# Mutating a minibinder against an archaeal clan AA aspartic protease

Our target is an archaeal clan AA aspartic protease, or possibly one domain of it: MNPYFLDDIPVLEVIIKNPVMNKVFPSEGTVIAILDTGFEGFLLIPEDVFKQLSFDELSLEQRELILANSLSIRSTGTFGEVVIPSLKNRFDGFIETIKGIEEIVVGTELIEKLRLTLDYCTRRIEVKSCKEV

We start from this 67-residue minibinder: NRARTRKEAVNMALRYMKGIMRRYGLSLLTIVRVPRGKELTVTFTLRTRRGVIFDISITYLVENPDQ

Structure prediction before any mutation:
């Protein structure tokens, strides 16, 4: 329901939508996404999920991610929706894929829209929308 | 399979699946969970070294599903 630690990794349960093509992943339930404050994007997904959502049928943009040591990688993506059922809220943002990525990753562009508390000492995670009091 | 909470069930499923993945050299793609009452089904989408994609599902009876 809320974010929690899965094998010591903070995760969030999400539903990913292509609102233009009216596609949803997963078709039932939620998928596990890794919370990664080191990813400076909105949502990173595997190519298989990207294609299943028919994002590759939309107008695609490429972005450049600069790594440590000035190496760069290129992503391909488009805008879509992420639903977080535990918050009863949805967020729009750039959903992208990179060759060889095998995980679904939530980055700072989504995290910055949340009130997120990560307490590794007590293994507690809290998340709320920035609009909630 | 039994668990106290839904997150415990996902953690138990992942630990079991990591052993299978290591033994057979499988890559993990996605983890999907579907709650139905006190039952929770955790589905792992996996890939073999040759690129074959398939699913394995594990269902748990969860004692405290709202925790």

The binder meets the site with its first helix and first strand. The helix lies against target Tyr4 through Asp7. The strand pairs with the backbone of target Thr30 and Ile32, with side chains reaching Glu13, Phe25, Pro26, Glu28 and Val31. The target's acidic Asp48 and Glu102 offer further contacts.

All the structures and changes in binding here come from computation, not measurement. A script picks the mutations and applies them to the best design so far, which we call the baseline.

1. Against the target, Val10Ala/Ile31Thr makes for a worse predicted binder. In the baseline, Val10 on the binder's helix rests against target Leu6, while Ile31 on its strand meets target Ile32 through both backbone and side chain. The variant cannot be placed reliably. Both mutations remove nonpolar surface, a plausible cause, but we cannot divide the blame.

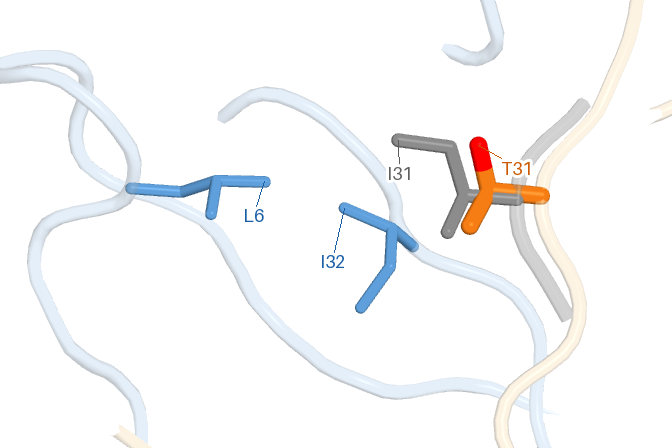
Ile31Thr, overlaid on the earlier design's pose, with the old side chain gray, the new one orange, and target Leu6 and Ile32 blue. Only one of the repeated predictions is pictured each time, with dashes for its possible hydrogen bonds; the text goes by what most predictions agree on, which may be fewer bonds.

2. Ile31Val/Arg47Asn on the target: probable impairment. Valine shortens the side chain that lies against target Ile32, and asparagine removes the charge with which the binder's second strand pairs with target Asp48. Either loss could matter, and with no dependable model of the complex we cannot inspect the new contacts.

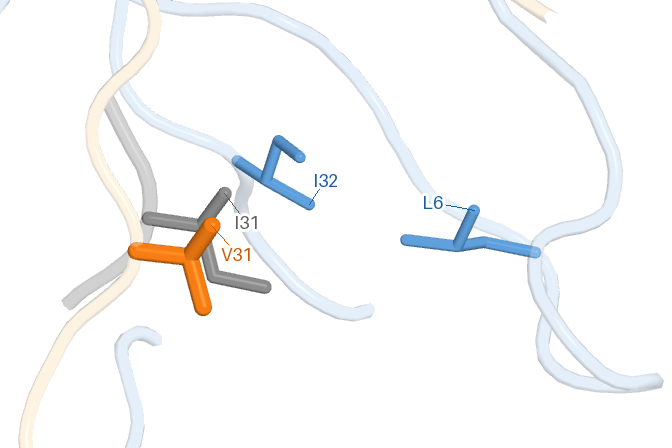
Ile31Val beside target Leu6 and Ile32.

3. Ser27Ala/Leu28Met is likely a wash. These two positions on the binder's first strand only graze target Glu102, before and after, so there seems little to gain or lose. We keep the starting design.

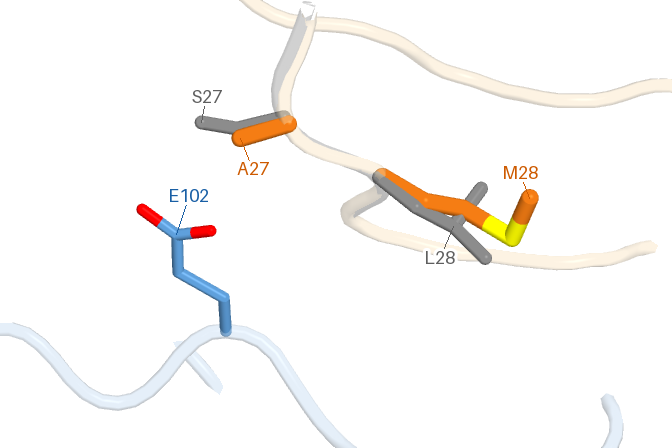
Ser27Ala/Leu28Met with target Glu102.

4. Val10Ile/Lys18Ser is expected to make a worse binder. Isoleucine adds bulk where the helix meets target Leu6, and serine cannot reproduce lysine's salt bridge to target Asp7. Crowding and lost charge are both possible causes, but the variant's placement is too uncertain to tell us more.

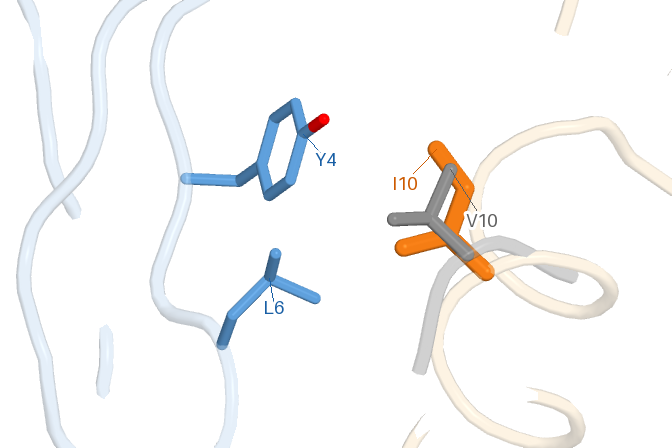
Val10Ile near target Tyr4 and Leu6.

5. Arg33Lys on the target: probable impairment. Binder Arg33 lies against target Glu13, forms a salt bridge with it, and pairs through its backbone with target Thr30. Lysine keeps the positive charge, yet gives no convincing bound arrangement. Charge alone, we can infer, does not satisfy this strand position.

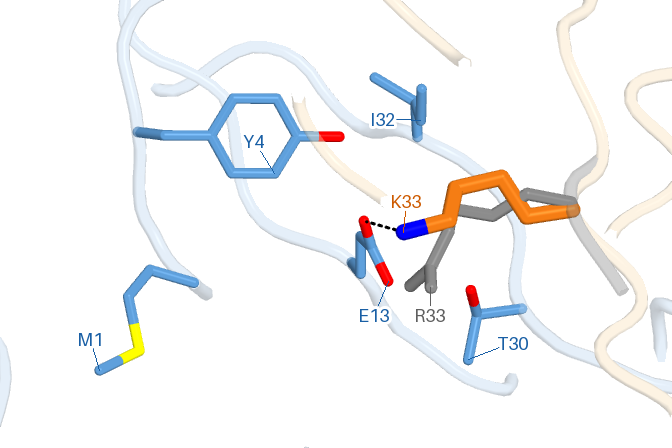
Arg33Lys among target Met1, Tyr4, Glu13, Thr30 and Ile32.

6. Met12Leu/Leu29Ile is likely an improvement. Helix position 12 has no consistent target contact with either residue. On the strand, Leu29 leans on target Glu102, whereas Ile29 leans on target Pro46. Proline's ring is a natural partner for a hydrocarbon side chain, and isoleucine's branching near the backbone suits a strand. That may explain the gain, though Leu12 could help within the binder. Both mutations enter the baseline.

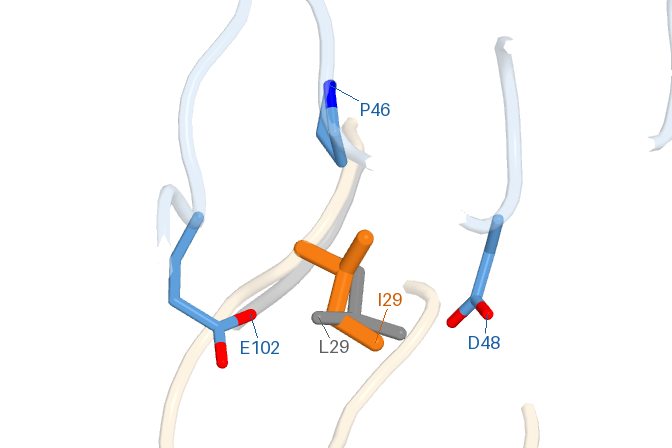
Leu29Ile with target Pro46, Asp48 and Glu102.

7. Against the target, Asn11Gln/Arg33Val makes for a better binder in the predictions. On the helix, Gln11 keeps the contact with target Leu6 and the hydrogen bond to the backbone of Phe5, but drops the one to Asp7. Binder Val33 gives up the salt bridge to target Glu13, yet still lies against that residue, adds Ile32, and preserves the backbone pairing with Thr30. Binder Arg47 also loses its bridge to target Asp48. Perhaps a compact, strand-friendly valine outweighs those charge pairs, although we cannot separate its effect from glutamine's. We carry both forward.

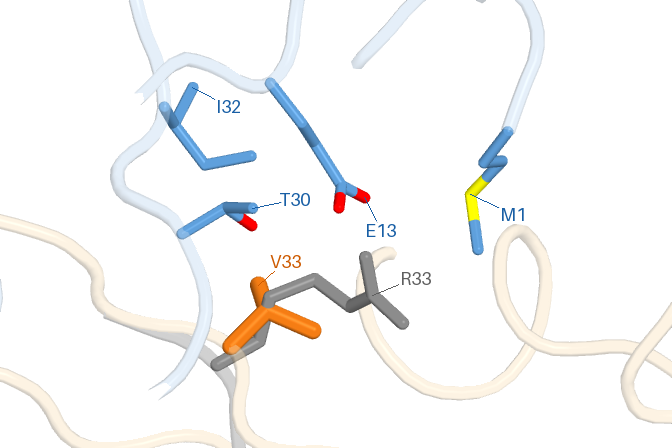
Arg33Val among target Met1, Glu13, Thr30 and Ile32.

8. Ile31Asp/Val32Leu on the target: probable impairment, and a large one. We are in the middle of the binder's paired strand, where Ile31 meets target Ile32, and Val32 meets target Pro26 and Val31. No trustworthy complex emerges for the variant. Burying aspartate's charge against a hydrophobic neighbor would be costly, and leucine may fit poorly in valine's space.

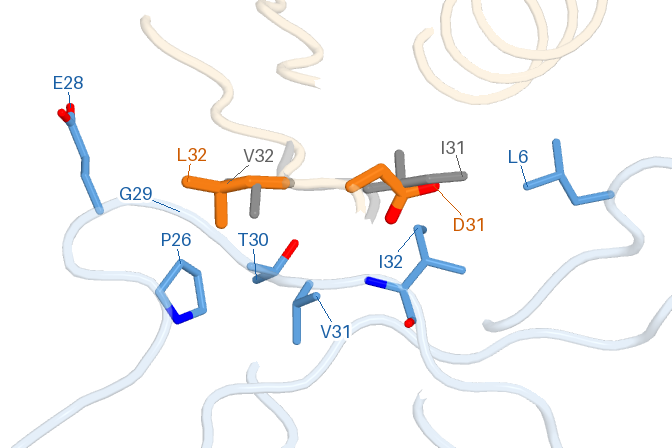
Ile31Asp/Val32Leu, overlaid on the earlier design's pose, with target residues including Pro26, Val31 and Ile32.

9. Arg47Leu is likely a wash. In the current baseline, binder Arg47 forms a salt bridge with target Glu102, which leucine merely brushes. That bridge appears dispensable here, perhaps because water competes well for the charges. Arginine stays.

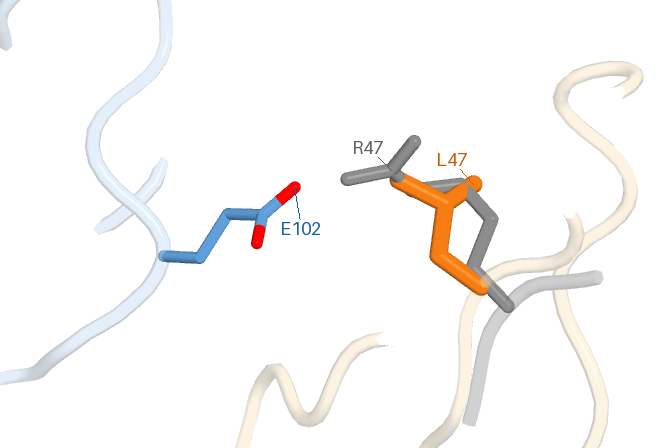
Arg47Leu beside target Glu102.

10. Arg6Ile/Ile31Leu is predicted to make a worse binder. Helix position 6 still rests on target Met1, and Leu31 retains both the backbone and side-chain contacts with target Ile32. Binder Ser27 even gains a hydrogen bond to target Glu102, and Arg47 a bridge to target Asp48. The contacts therefore do not explain the decline. Leucine's lower preference for strands is one possibility, and the charge removed at position 6 is another.

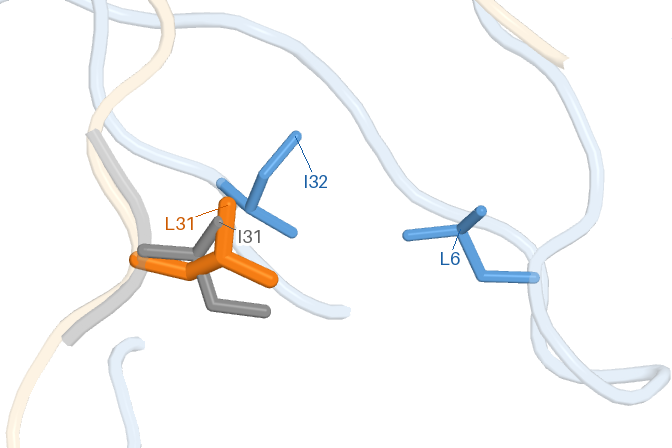
Ile31Leu with target Leu6 and Ile32.

11. Ile53Val on the target: probable wash. Shortening this residue on the binder's third strand removes a glancing contact with target Asp48, while binder Ser27 picks up a hydrogen bond to target Glu102. Together these seem to count for little, and the baseline stands.

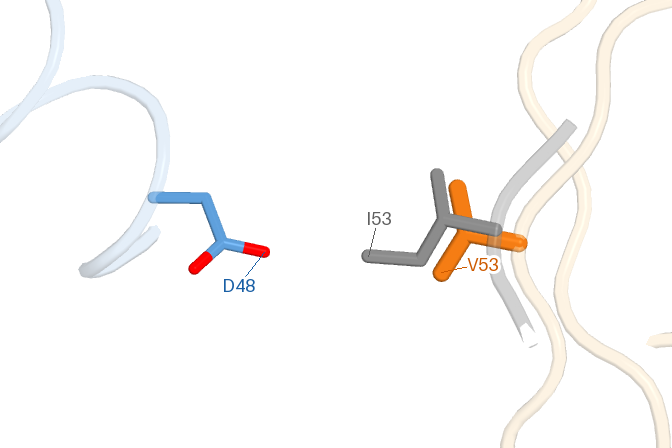
Ile53Val near target Asp48.

12. Leu28Pro is likely to make no real difference. Proline often disrupts strands because it lacks a backbone hydrogen to donate. But binder position 28 only skims target Glu102 in either form and has no backbone pairing with the target, which may explain the tolerance. We keep leucine.

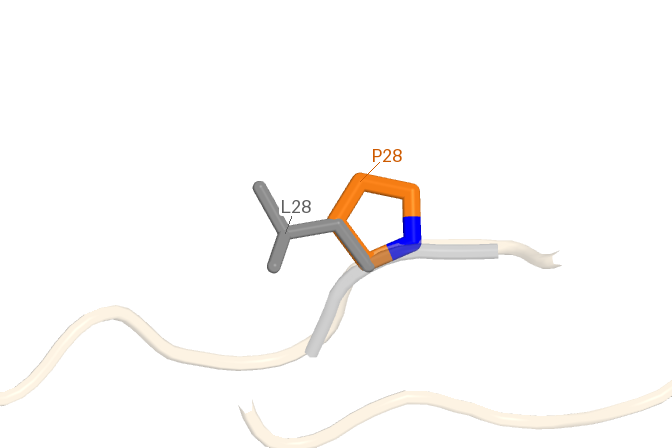
Leu28Pro, with no target residue near enough to show.

13. Against the target, Lys7Gln makes for a better modelled binder. Glutamine keeps the helix's contact with target Tyr4 and adds a hydrogen bond to the backbone of Phe5. Binder Gln11 shifts from Phe5 to target Asp7, bonding to both its backbone and its side chain, and binder Arg47 regains its bridge to target Asp48. An amide can both donate and accept hydrogen bonds, so the two glutamines plausibly cover this stretch better than one. This single mutation joins the baseline.

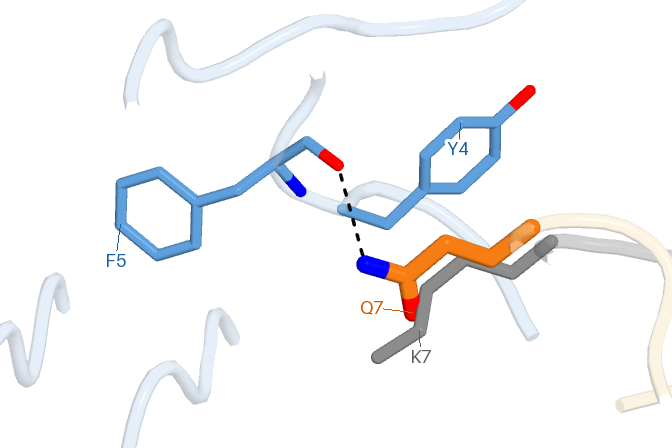
Lys7Gln beside target Tyr4 and Phe5.

14. Val33Ser/Arg47Asn on the target: probable impairment. Serine holds the backbone pairing with target Thr30 but loses valine's packing against Glu13 and Ile32. Asparagine replaces the bridges to target Asp48 and Glu102 with a hydrogen bond to Glu102. On the helix, Arg6 loses a bridge to target Glu13, and Gln7 its bond to target Phe5. Since position 47 tolerates leucine in an earlier baseline, we may suspect the serine, though it is not tested alone.

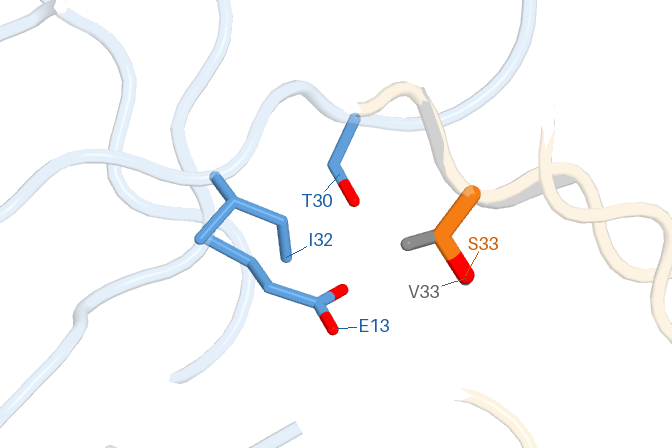
Val33Ser with target Glu13, Thr30 and Ile32.

15. Gln67Asn is likely a wash. The binder's last residue sits in a loop and makes only faint contact with target Met1, which the shorter asparagine does not maintain. That contact seems to contribute little, and we leave the baseline alone.

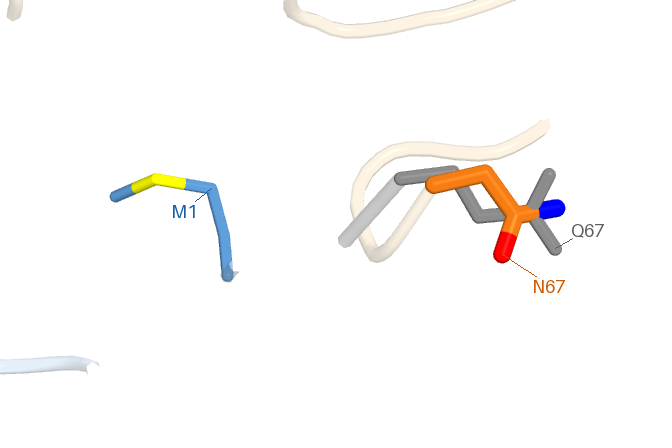
Gln67Asn near target Met1.

16. Val52Arg makes for an essentially unchanged binder, by prediction. Neither residue at this third-strand position engages the target consistently, so the added charge apparently finds no partner there. Valine stays.

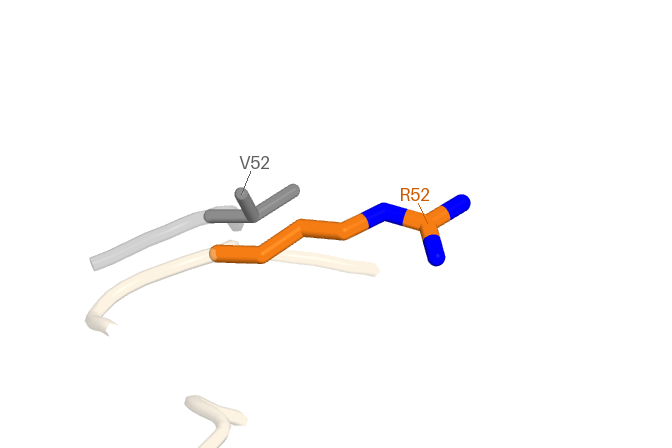
Val52Arg, with no target residue within drawing range.

17. Leu14Gly/Ile53Val on the target: probable impairment. Glycine all but removes the packing of helix position 14 against target Leu6, and Val53 again loses touch with target Asp48. The helix contacts rearrange: Gln7 loses its bond to target Phe5, Gln11 moves from target Asp7 back to Phe5, and Val10 and Lys18 settle against target Tyr4 and Asp7, respectively. Ile53Val alone looks neutral in design 11, so glycine is the likelier cause, both stripping away hydrophobic surface and tending to loosen a helix.

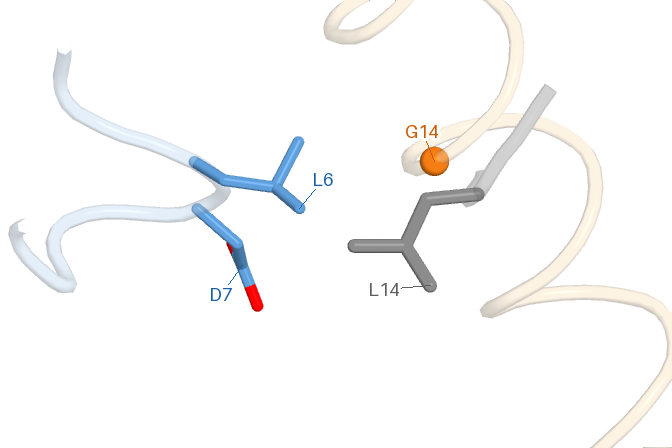
Leu14Gly beside target Leu6 and Asp7.

18. Gln7Leu/Lys18Arg is likely a wash. Leu7 stays against target Tyr4 but cannot make the side-chain bond to Phe5, while Arg18 keeps the bridge to target Asp7 and adds packing there. Binder Gln11 loses its bonds to Asp7, and Arg6 its bridge to target Glu13. Packing may offset these polar losses, but neither mutation is adopted.

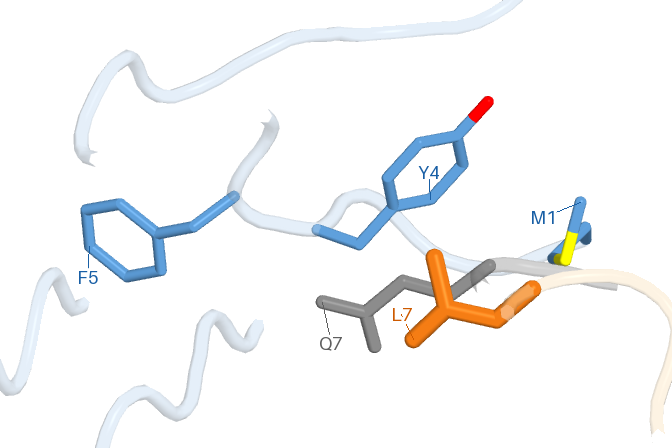
Gln7Leu with target Met1, Tyr4 and Phe5.

19. Against the target, Lys18Tyr leaves predicted binding about the same. The helix loses its salt bridge to target Asp7, which tyrosine hardly reaches. The bridge thus seems optional. That points toward Val10Ile as the trouble in design 4, although both the baseline and the replacement at position 18 differ there. We retain lysine.

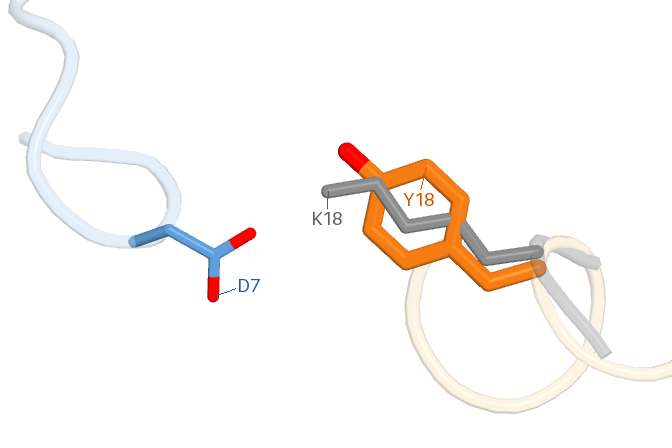
Lys18Tyr beside target Asp7.

The best overall is design 13, which carries Lys7Gln/Asn11Gln/Met12Leu/Leu29Ile/Arg33Val. It is predicted to be a far better binder than the start, and its interface is modelled with confidence.

Here is its sequence: NRARTRQEAVQLALRYMKGIMRRYGLSLITIVVVPRGKELTVTFTLRTRRGVIFDISITYLVENPDQ

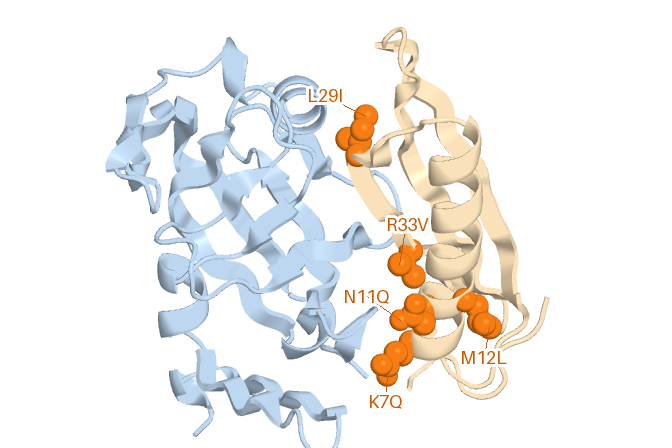
The whole final complex, with the target pale blue, the binder pale orange, and side chains that differ from the start as orange spheres.

So what does this target want? The predictions favor a binder strand that pairs with target Thr30 and Ile32 and carries side chains branched close to the backbone. Binder Ile29 meets target Pro46, binder Thr30 and Val32 cover target Phe25, Pro26 and Val31, and binder Ile31 and Val33 share target Ile32. Every design that replaces Ile31 is predicted to be worse, though each also carries a second mutation.

On the helix, they favor hydrophobic Val10 and Leu14 against target Leu6, with glutamines at 7 and 11 bonding to the target backbone at Phe5 and Asp7. Leucine at 7 is tolerated alongside arginine at 18. The salt bridges from binder positions 18 and 47 look negotiable, and positions 27, 28, 52, 53 and 67 respond little to the mutations tried.

The predictions argue against lysine at 33 and, on the less direct evidence of paired mutations, against serine there, a polar or charged residue at 31, a resized side chain at 10, and glycine at 14. Although the site is rich in acidic residues, they favor close packing and hydrogen bonds to its backbone over positive charge for its own sake.